User: An aspartate sits among hydrophobic strand residues on my target, a HigB family toxin of a type II toxin-antitoxin system from Cyanophyceae. How does my nanobody meet this site?

Target: MELRRKAQLRKDAGKHGDTKKVIESWIEVIDNSDWNDITKVRETYPSADYVNGKTVFNIKGNSYRLITIIDYSLKLVVYVTFLTHADYDKYQF

Starting nanobody: EVQLVESGGGLVQAGESLRLSCAASGSSGLIEAMGWYRQPPGKQREGVAAIYLYDIIKYAESVKGRFAISKANAKNTVYLQMNSLRPEDTAVYYCKVWDGTRFYWGQGTQVTVSS

Co-folded model of the target and the binder:
């Protein structure tokens, strides 16, 4: 998959002192992935969720949510926003 | 409800050009993604080009350098300029639009490229 907006992801997640290692690992997984659908995503990230056209990843257990848009036929992942659990509960999809 | 009207398909010879248009009408606010997908004869639908949030553009490798996607935000319209057409570009071309909540598909327009 081709991941877009890596710099913005690093900036947003970097506001939290405990995210650097897990986000760089997540970026590496996306860069080396070739997913055809959400079922393939869930083989690596079983808790990944699809909500109103967005794919949501859990980061550091339930501490954070990483929101993306995925186009499987174009092999594209677009980073949208990075949220705490509390902010995700308020997020309007 | 978003309604999509595709136009610009047809029969052309290899090496020629076509321009596809897709106008989105109906409700709502901001169109957050627009793209073109095609279904070649006897094959699954495949992505051709799309514009996503933040003006992020992606092309399929097979059309890179020959096709150009663009949009006119004031008209909620996406275009696909198809240059140097090849017989393998023959397909039904579909517009796809995302309004932030739902994806919508156009009815498809036939593009046929003869040698």

Model: The structures and binding effects discussed here all come from computation, and none is a measurement. That aspartate, target D71, accepts hydrogen bonds from binder Y37 and Y52. The binder's CDR2 loop covers target I69, L76 and V78, while CDR3 lies against target G53 and K54. This design is our reference until a mutant improves on it.

User: What does T101I do in CDR3?

Model: It is predicted to be neutral. Threonine only grazes target N52, G53 and F93, and isoleucine grazes the first two, so the extra hydrophobic surface probably has little to rest on.

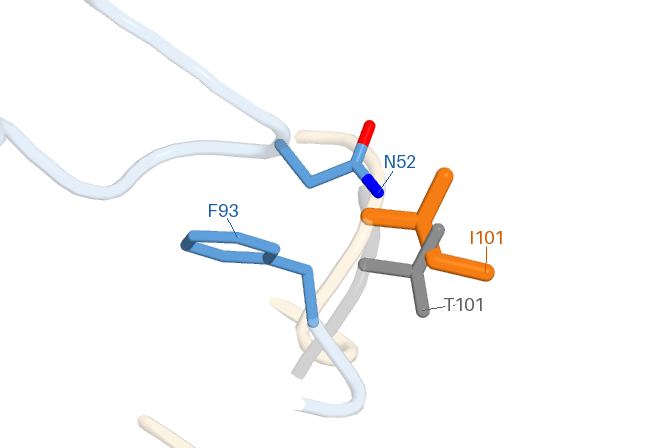
T101I near target N52 and F93, with the old side chain gray, the new one orange and target residues blue. Throughout, dashed lines are the polar contacts of just the one model drawn; the text goes by what most predictions agree on, which may be fewer bonds.

User: And Y52W+Y54F in CDR2?

Model: Computed binding goes down sharply. Binder W52 still contacts target I69, D71 and L76 but loses tyrosine's hydrogen bond to D71, while either ring at 54 rests against target R5. The larger indole may fit poorly, though this pair alone cannot separate the substitutions.

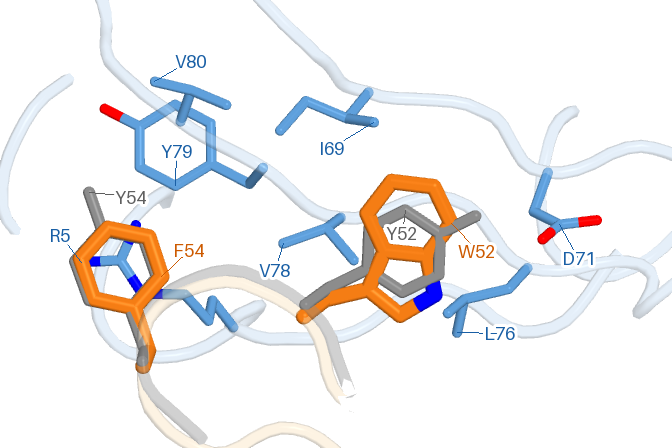
Y52W+Y54F with target R5, I69, D71 and L76.

User: What about I57Q?

Model: It is predicted to diminish binding. Both residues at this CDR2 position hydrogen-bond to target R4 through their backbone, so the contacts leave the decline unexplained.

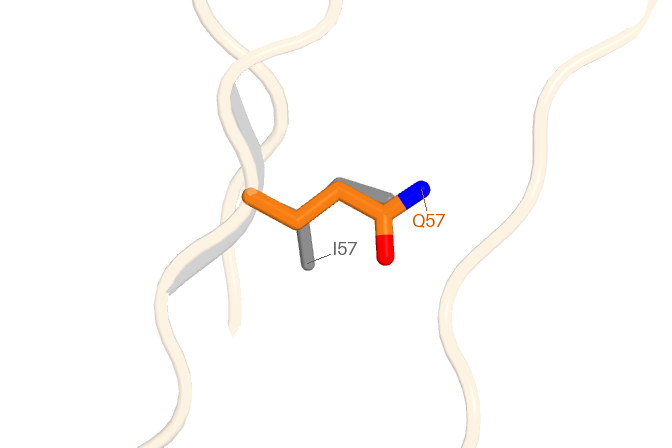
I57Q, with no target residue near enough to draw.

User: How does Y52N fare?

Model: It is predicted to be strongly deleterious. The mutant cannot be placed reliably on the target, so its contacts are unknown. Small, polar asparagine presumably cannot replace a ring that spans target I69, D71 and L76.

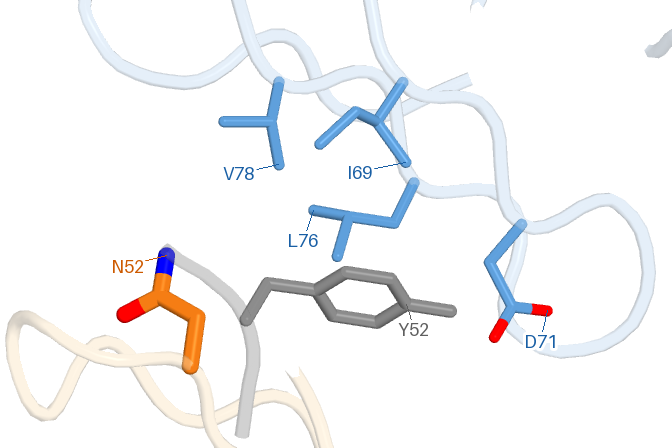
Y52N laid onto the reference pose, beside target I69, D71, L76 and V78.

User: What happens with I56F?

Model: The modelled interface deteriorates greatly. In CDR2, isoleucine touches target R4, R5 and V78, whereas phenylalanine loses R5. Binder I57 also loses its backbone bond to target R4, and binder K58 loses its packing against target E2 and its bond to the target L74 backbone. The bulky ring seems to displace its neighbors.

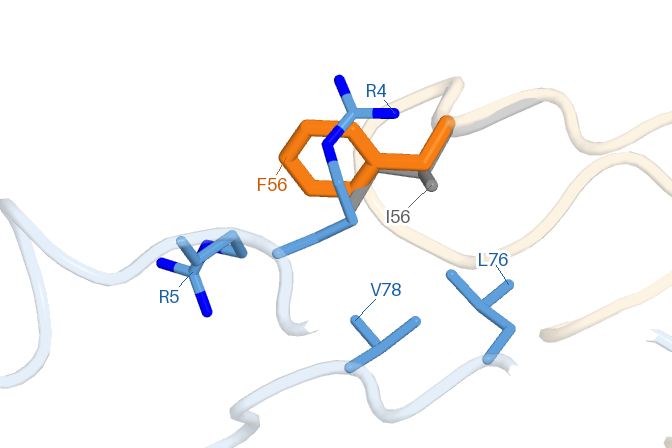
I56F among target R4, R5, L76 and V78.

User: And Y52F+Y54F?

Model: This pair is predicted to boost binding and becomes the reference. Binder F52 gives up the hydrogen bond to target D71 but keeps its packing partners and adds target L74 and V78. Binder F54 stays against target R5, while binder K58 stops packing against target E2.

Shedding a hydroxyl plausibly suits this hydrophobic patch, although either substitution could supply the gain. Since Y52W+Y54F differs only at 52, the predictions clearly prefer phenylalanine to tryptophan there.

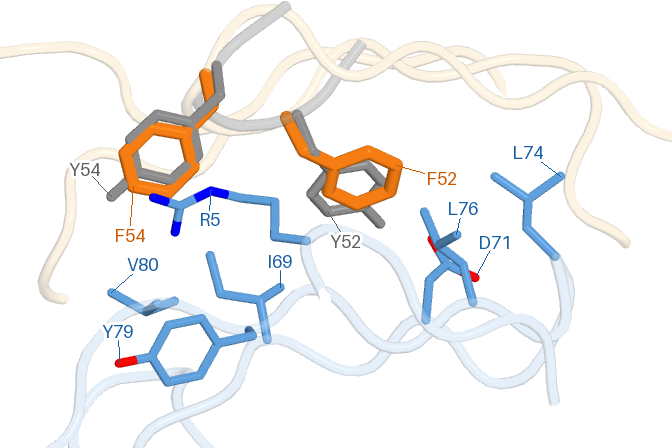
Y52F+Y54F with target R5, I69, D71, L74 and L76.

User: What does A50F do?

Model: Computed binding goes down steeply. This CDR2 alanine merely brushes target L74. Phenylalanine reaches target I69 and L76, but binder W98 loses contact with target G53. Binder F52 already covers that patch, so a second ring may crowd it.

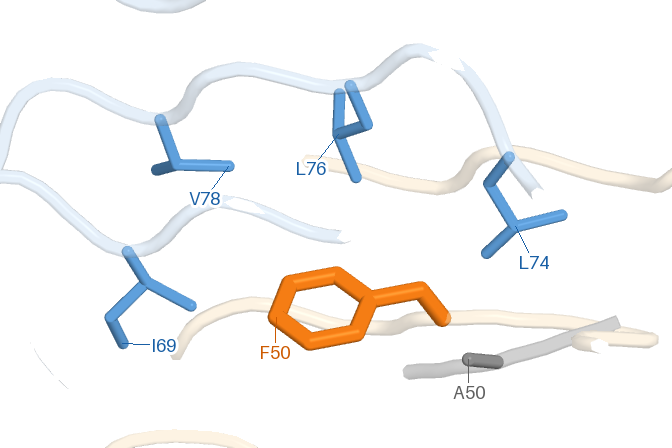
A50F beside target I69, L74, L76 and V78.

User: How about K58E?

Model: It is predicted to be deleterious. The CDR2 lysine forms a salt bridge with target E2, bonds to the target L74 backbone and lies against L74 and L76. Glutamate keeps L76 and pairs with target R4, but puts a negative charge near E2. The new salt bridge apparently cannot offset the repulsion and lost contacts.

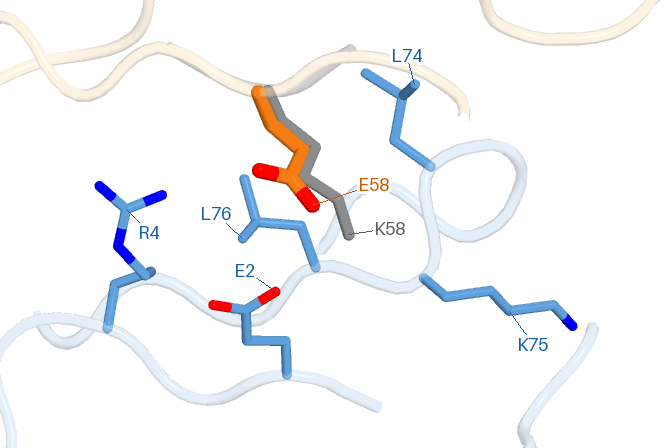
K58E with target E2, R4, L74 and L76.

User: And I56L?

Model: The modelled interface deteriorates. Leucine meets target R4, R5 and V78 just as isoleucine does, so the contacts offer no explanation. Moving the branch point away from the backbone may alter the fit.

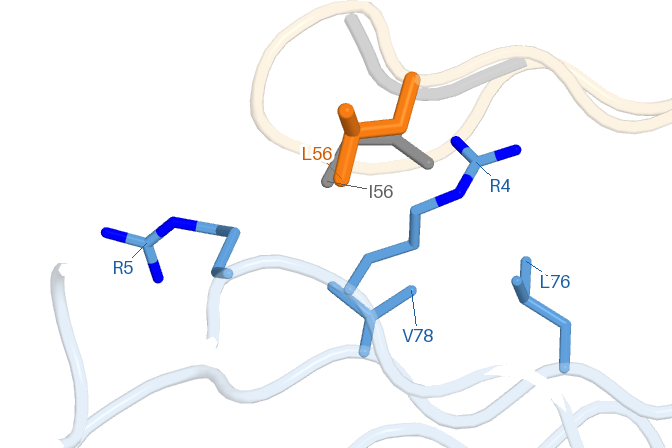
I56L among target R4, R5, L76 and V78.

User: What comes of K58N+Y59R?

Model: Together they are predicted to diminish binding greatly. Binder N58 keeps the bond to the target L74 backbone and the contact with L76, but loses the E2 salt bridge and the packing against L74. Either residue at binder position 59 hardly reaches L74. The missing charge pair is a plausible cause, though the arginine may contribute.

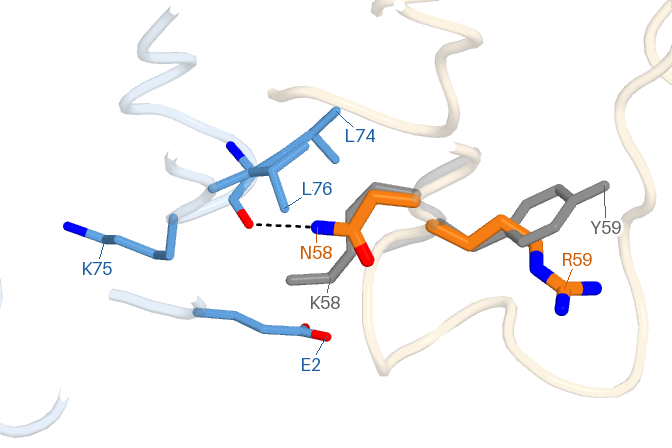
K58N+Y59R near target E2, L74, K75 and L76.

User: What about T101S?

Model: Computed binding holds about level. Threonine and serine both just skim target N52, so the methyl group appears dispensable. The reference keeps threonine.

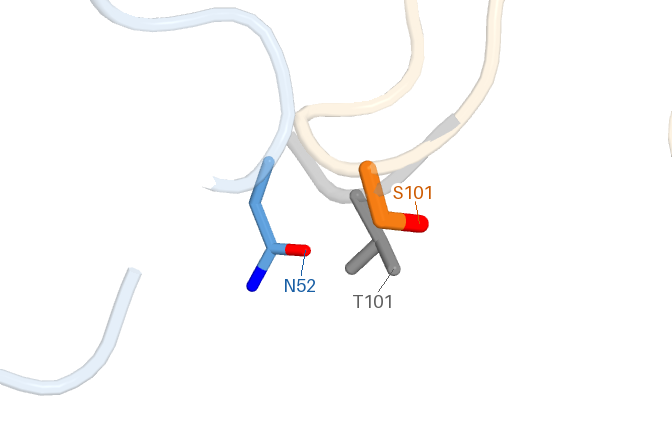
T101S beside target N52.

User: How does I56V fare?

Model: It is predicted to be neutral, and isoleucine stays. Valine preserves the contacts with target R4, R5 and V78. Like isoleucine, and unlike leucine or phenylalanine, it branches at the beta carbon, which suggests that this compact shape suits the position.

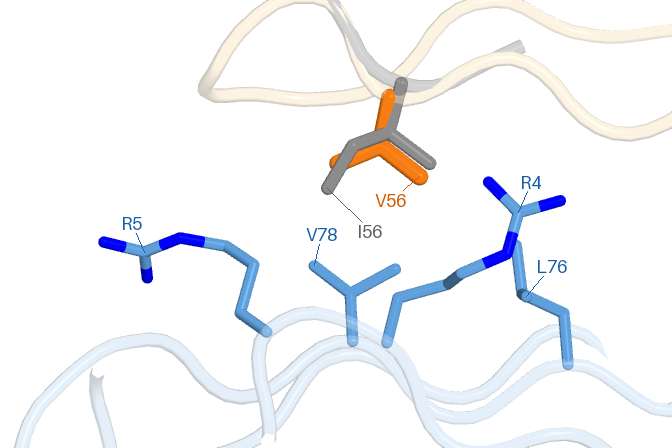
I56V among target R4, R5, L76 and V78.

User: And W98Q in CDR3?

Model: The modelled interface improves, making this mutant the reference. Tryptophan lies against target G53, K54 and I69, whereas glutamine hydrogen-bonds to the G53 backbone. Packing is also lost between binder F52 and target L74, and between binder F103 and target G53. A polar partner for this loop's backbone may be worth more than the surrendered contacts.

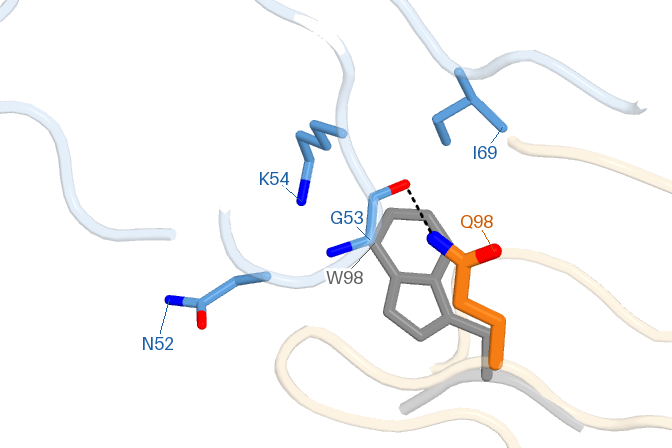
W98Q with target N52, G53, K54 and I69.

User: What does G100T+T101R do?

Model: Computed binding is essentially unchanged, so neither substitution is kept. Before and after, binder position 100 only grazes target N52, K54 and F93, and position 101 grazes N52. Both seem too peripheral for the added bulk or charge to matter.

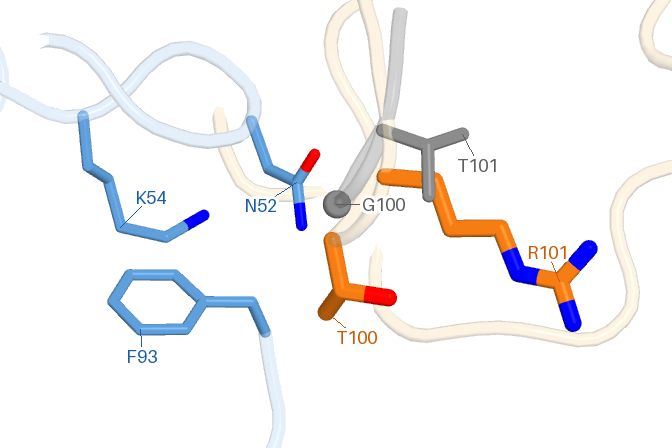
G100T+T101R near target N52, K54 and F93.

User: How about L53F in CDR2?

Model: It is predicted to diminish binding. Phenylalanine keeps leucine's contacts with target I69 and V80 and adds target R5 and V78, while binder E32 gains contact with I69. However, binder F52 comes away from target D71. The extra bulk may unsettle that neighboring ring, despite the wider contact.

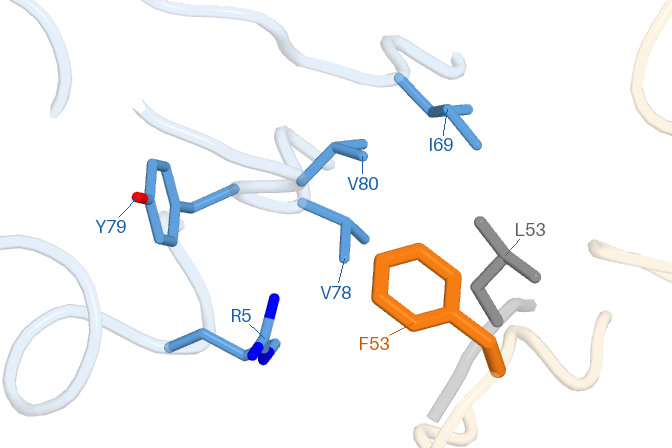
L53F among target R5, I69, V78 and V80.

User: And F52Q?

Model: Computed binding goes down. Of phenylalanine's target partners, I69, D71, L76 and V78, glutamine retains only V78. Binder K58 also trades packing against target L74 for target E2. As with asparagine, a polar amide seems poorly suited to this largely hydrophobic surface.

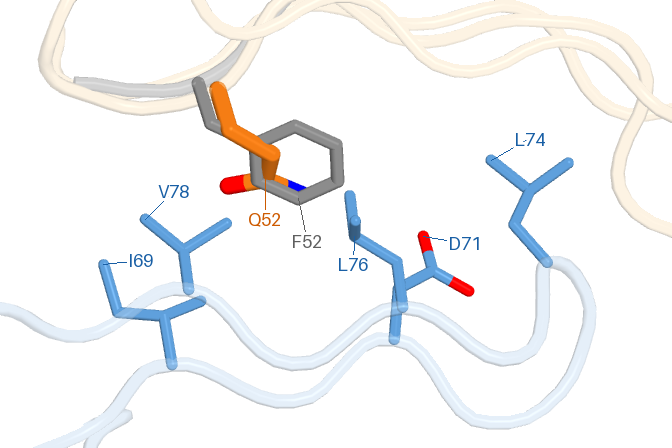
F52Q with target I69, D71, L74, L76 and V78.

User: What happens with G100S?

Model: The substitution is predicted to be neutral, and glycine stays. Serine makes the same glancing approach to target N52, K54 and F93, with no evident target partner for its hydroxyl.

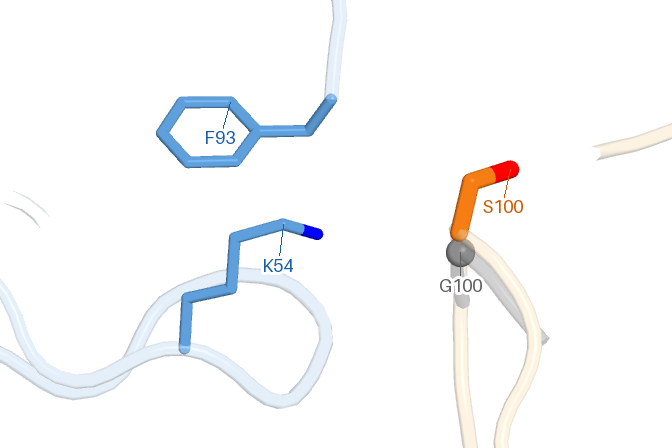
G100S near target K54 and F93.

User: What about Q98Y?

Model: It is predicted to be beneficial and becomes the reference. In place of glutamine's bond to the target G53 backbone, tyrosine hydrogen-bonds to target K54 and the N52 backbone while resting against N52, G53 and I69. Binder T101 now settles against target N52, and binder F103 regains target G53. Tyrosine appears to combine aromatic packing like tryptophan's with polar bonding like glutamine's.

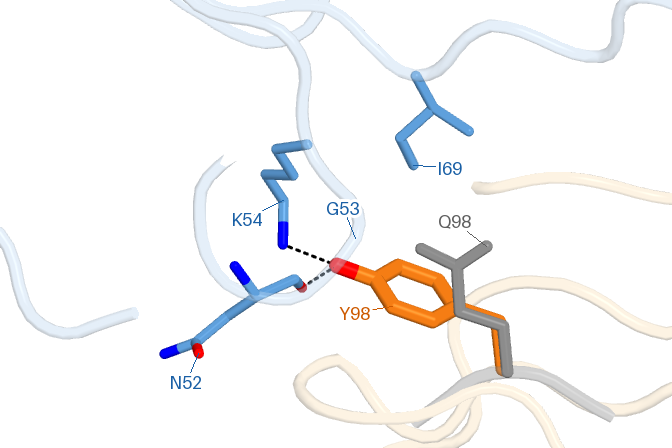
Q98Y with target N52, G53, K54 and I69.

User: Which design is best overall?

Model: The one carrying Y52F+Y54F+W98Y. Its predicted binding is far better than that of the starting nanobody, and its interface is modelled with confidence.

Final nanobody: EVQLVESGGGLVQAGESLRLSCAASGSSGLIEAMGWYRQPPGKQREGVAAIFLFDIIKYAESVKGRFAISKANAKNTVYLQMNSLRPEDTAVYYCKVYDGTRFYWGQGTQVTVSS

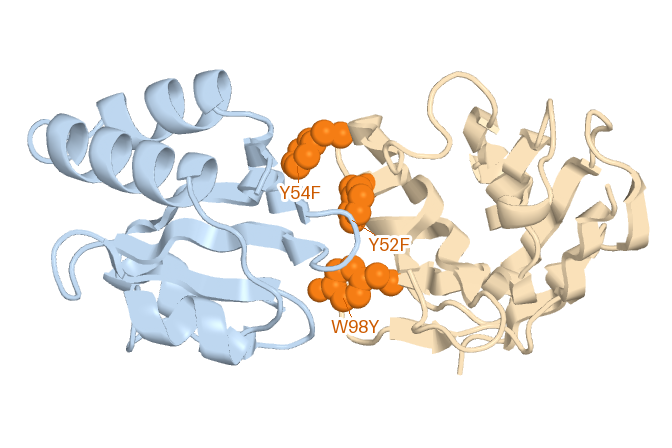
The whole final complex, with the target pale blue, the binder pale orange and side chains that differ from the start as orange spheres.

User: So what does this target want from a binder?

Model: The predictions favor a closely fitted hydrophobic center with polar contacts around it. In CDR2, that means phenylalanine at 52 over target I69, D71, L76 and V78, leucine at 53, and beta-branched isoleucine or valine at 56. Phenylalanine at 54 fits against target R5 and V80, though its own contribution is never isolated.

Around that center, they favor lysine at 58 opposite target E2, and isoleucine over glutamine at 57, whose backbone bonds to target R4. At 98 they favor tyrosine, which both packs and hydrogen-bonds around target N52 to K54. Binder E32, Y37 and G47 make polar contacts with target K54, D71 and S73 respectively, but no mutant tests them.

The changes to avoid, by these predictions, are extra bulk at binder positions 50, 52, 53 and 56, leucine at 56, polar amides at 52 and a negative charge at 58. Positions 100 and 101 tolerate the substitutions tried, with no computed gain.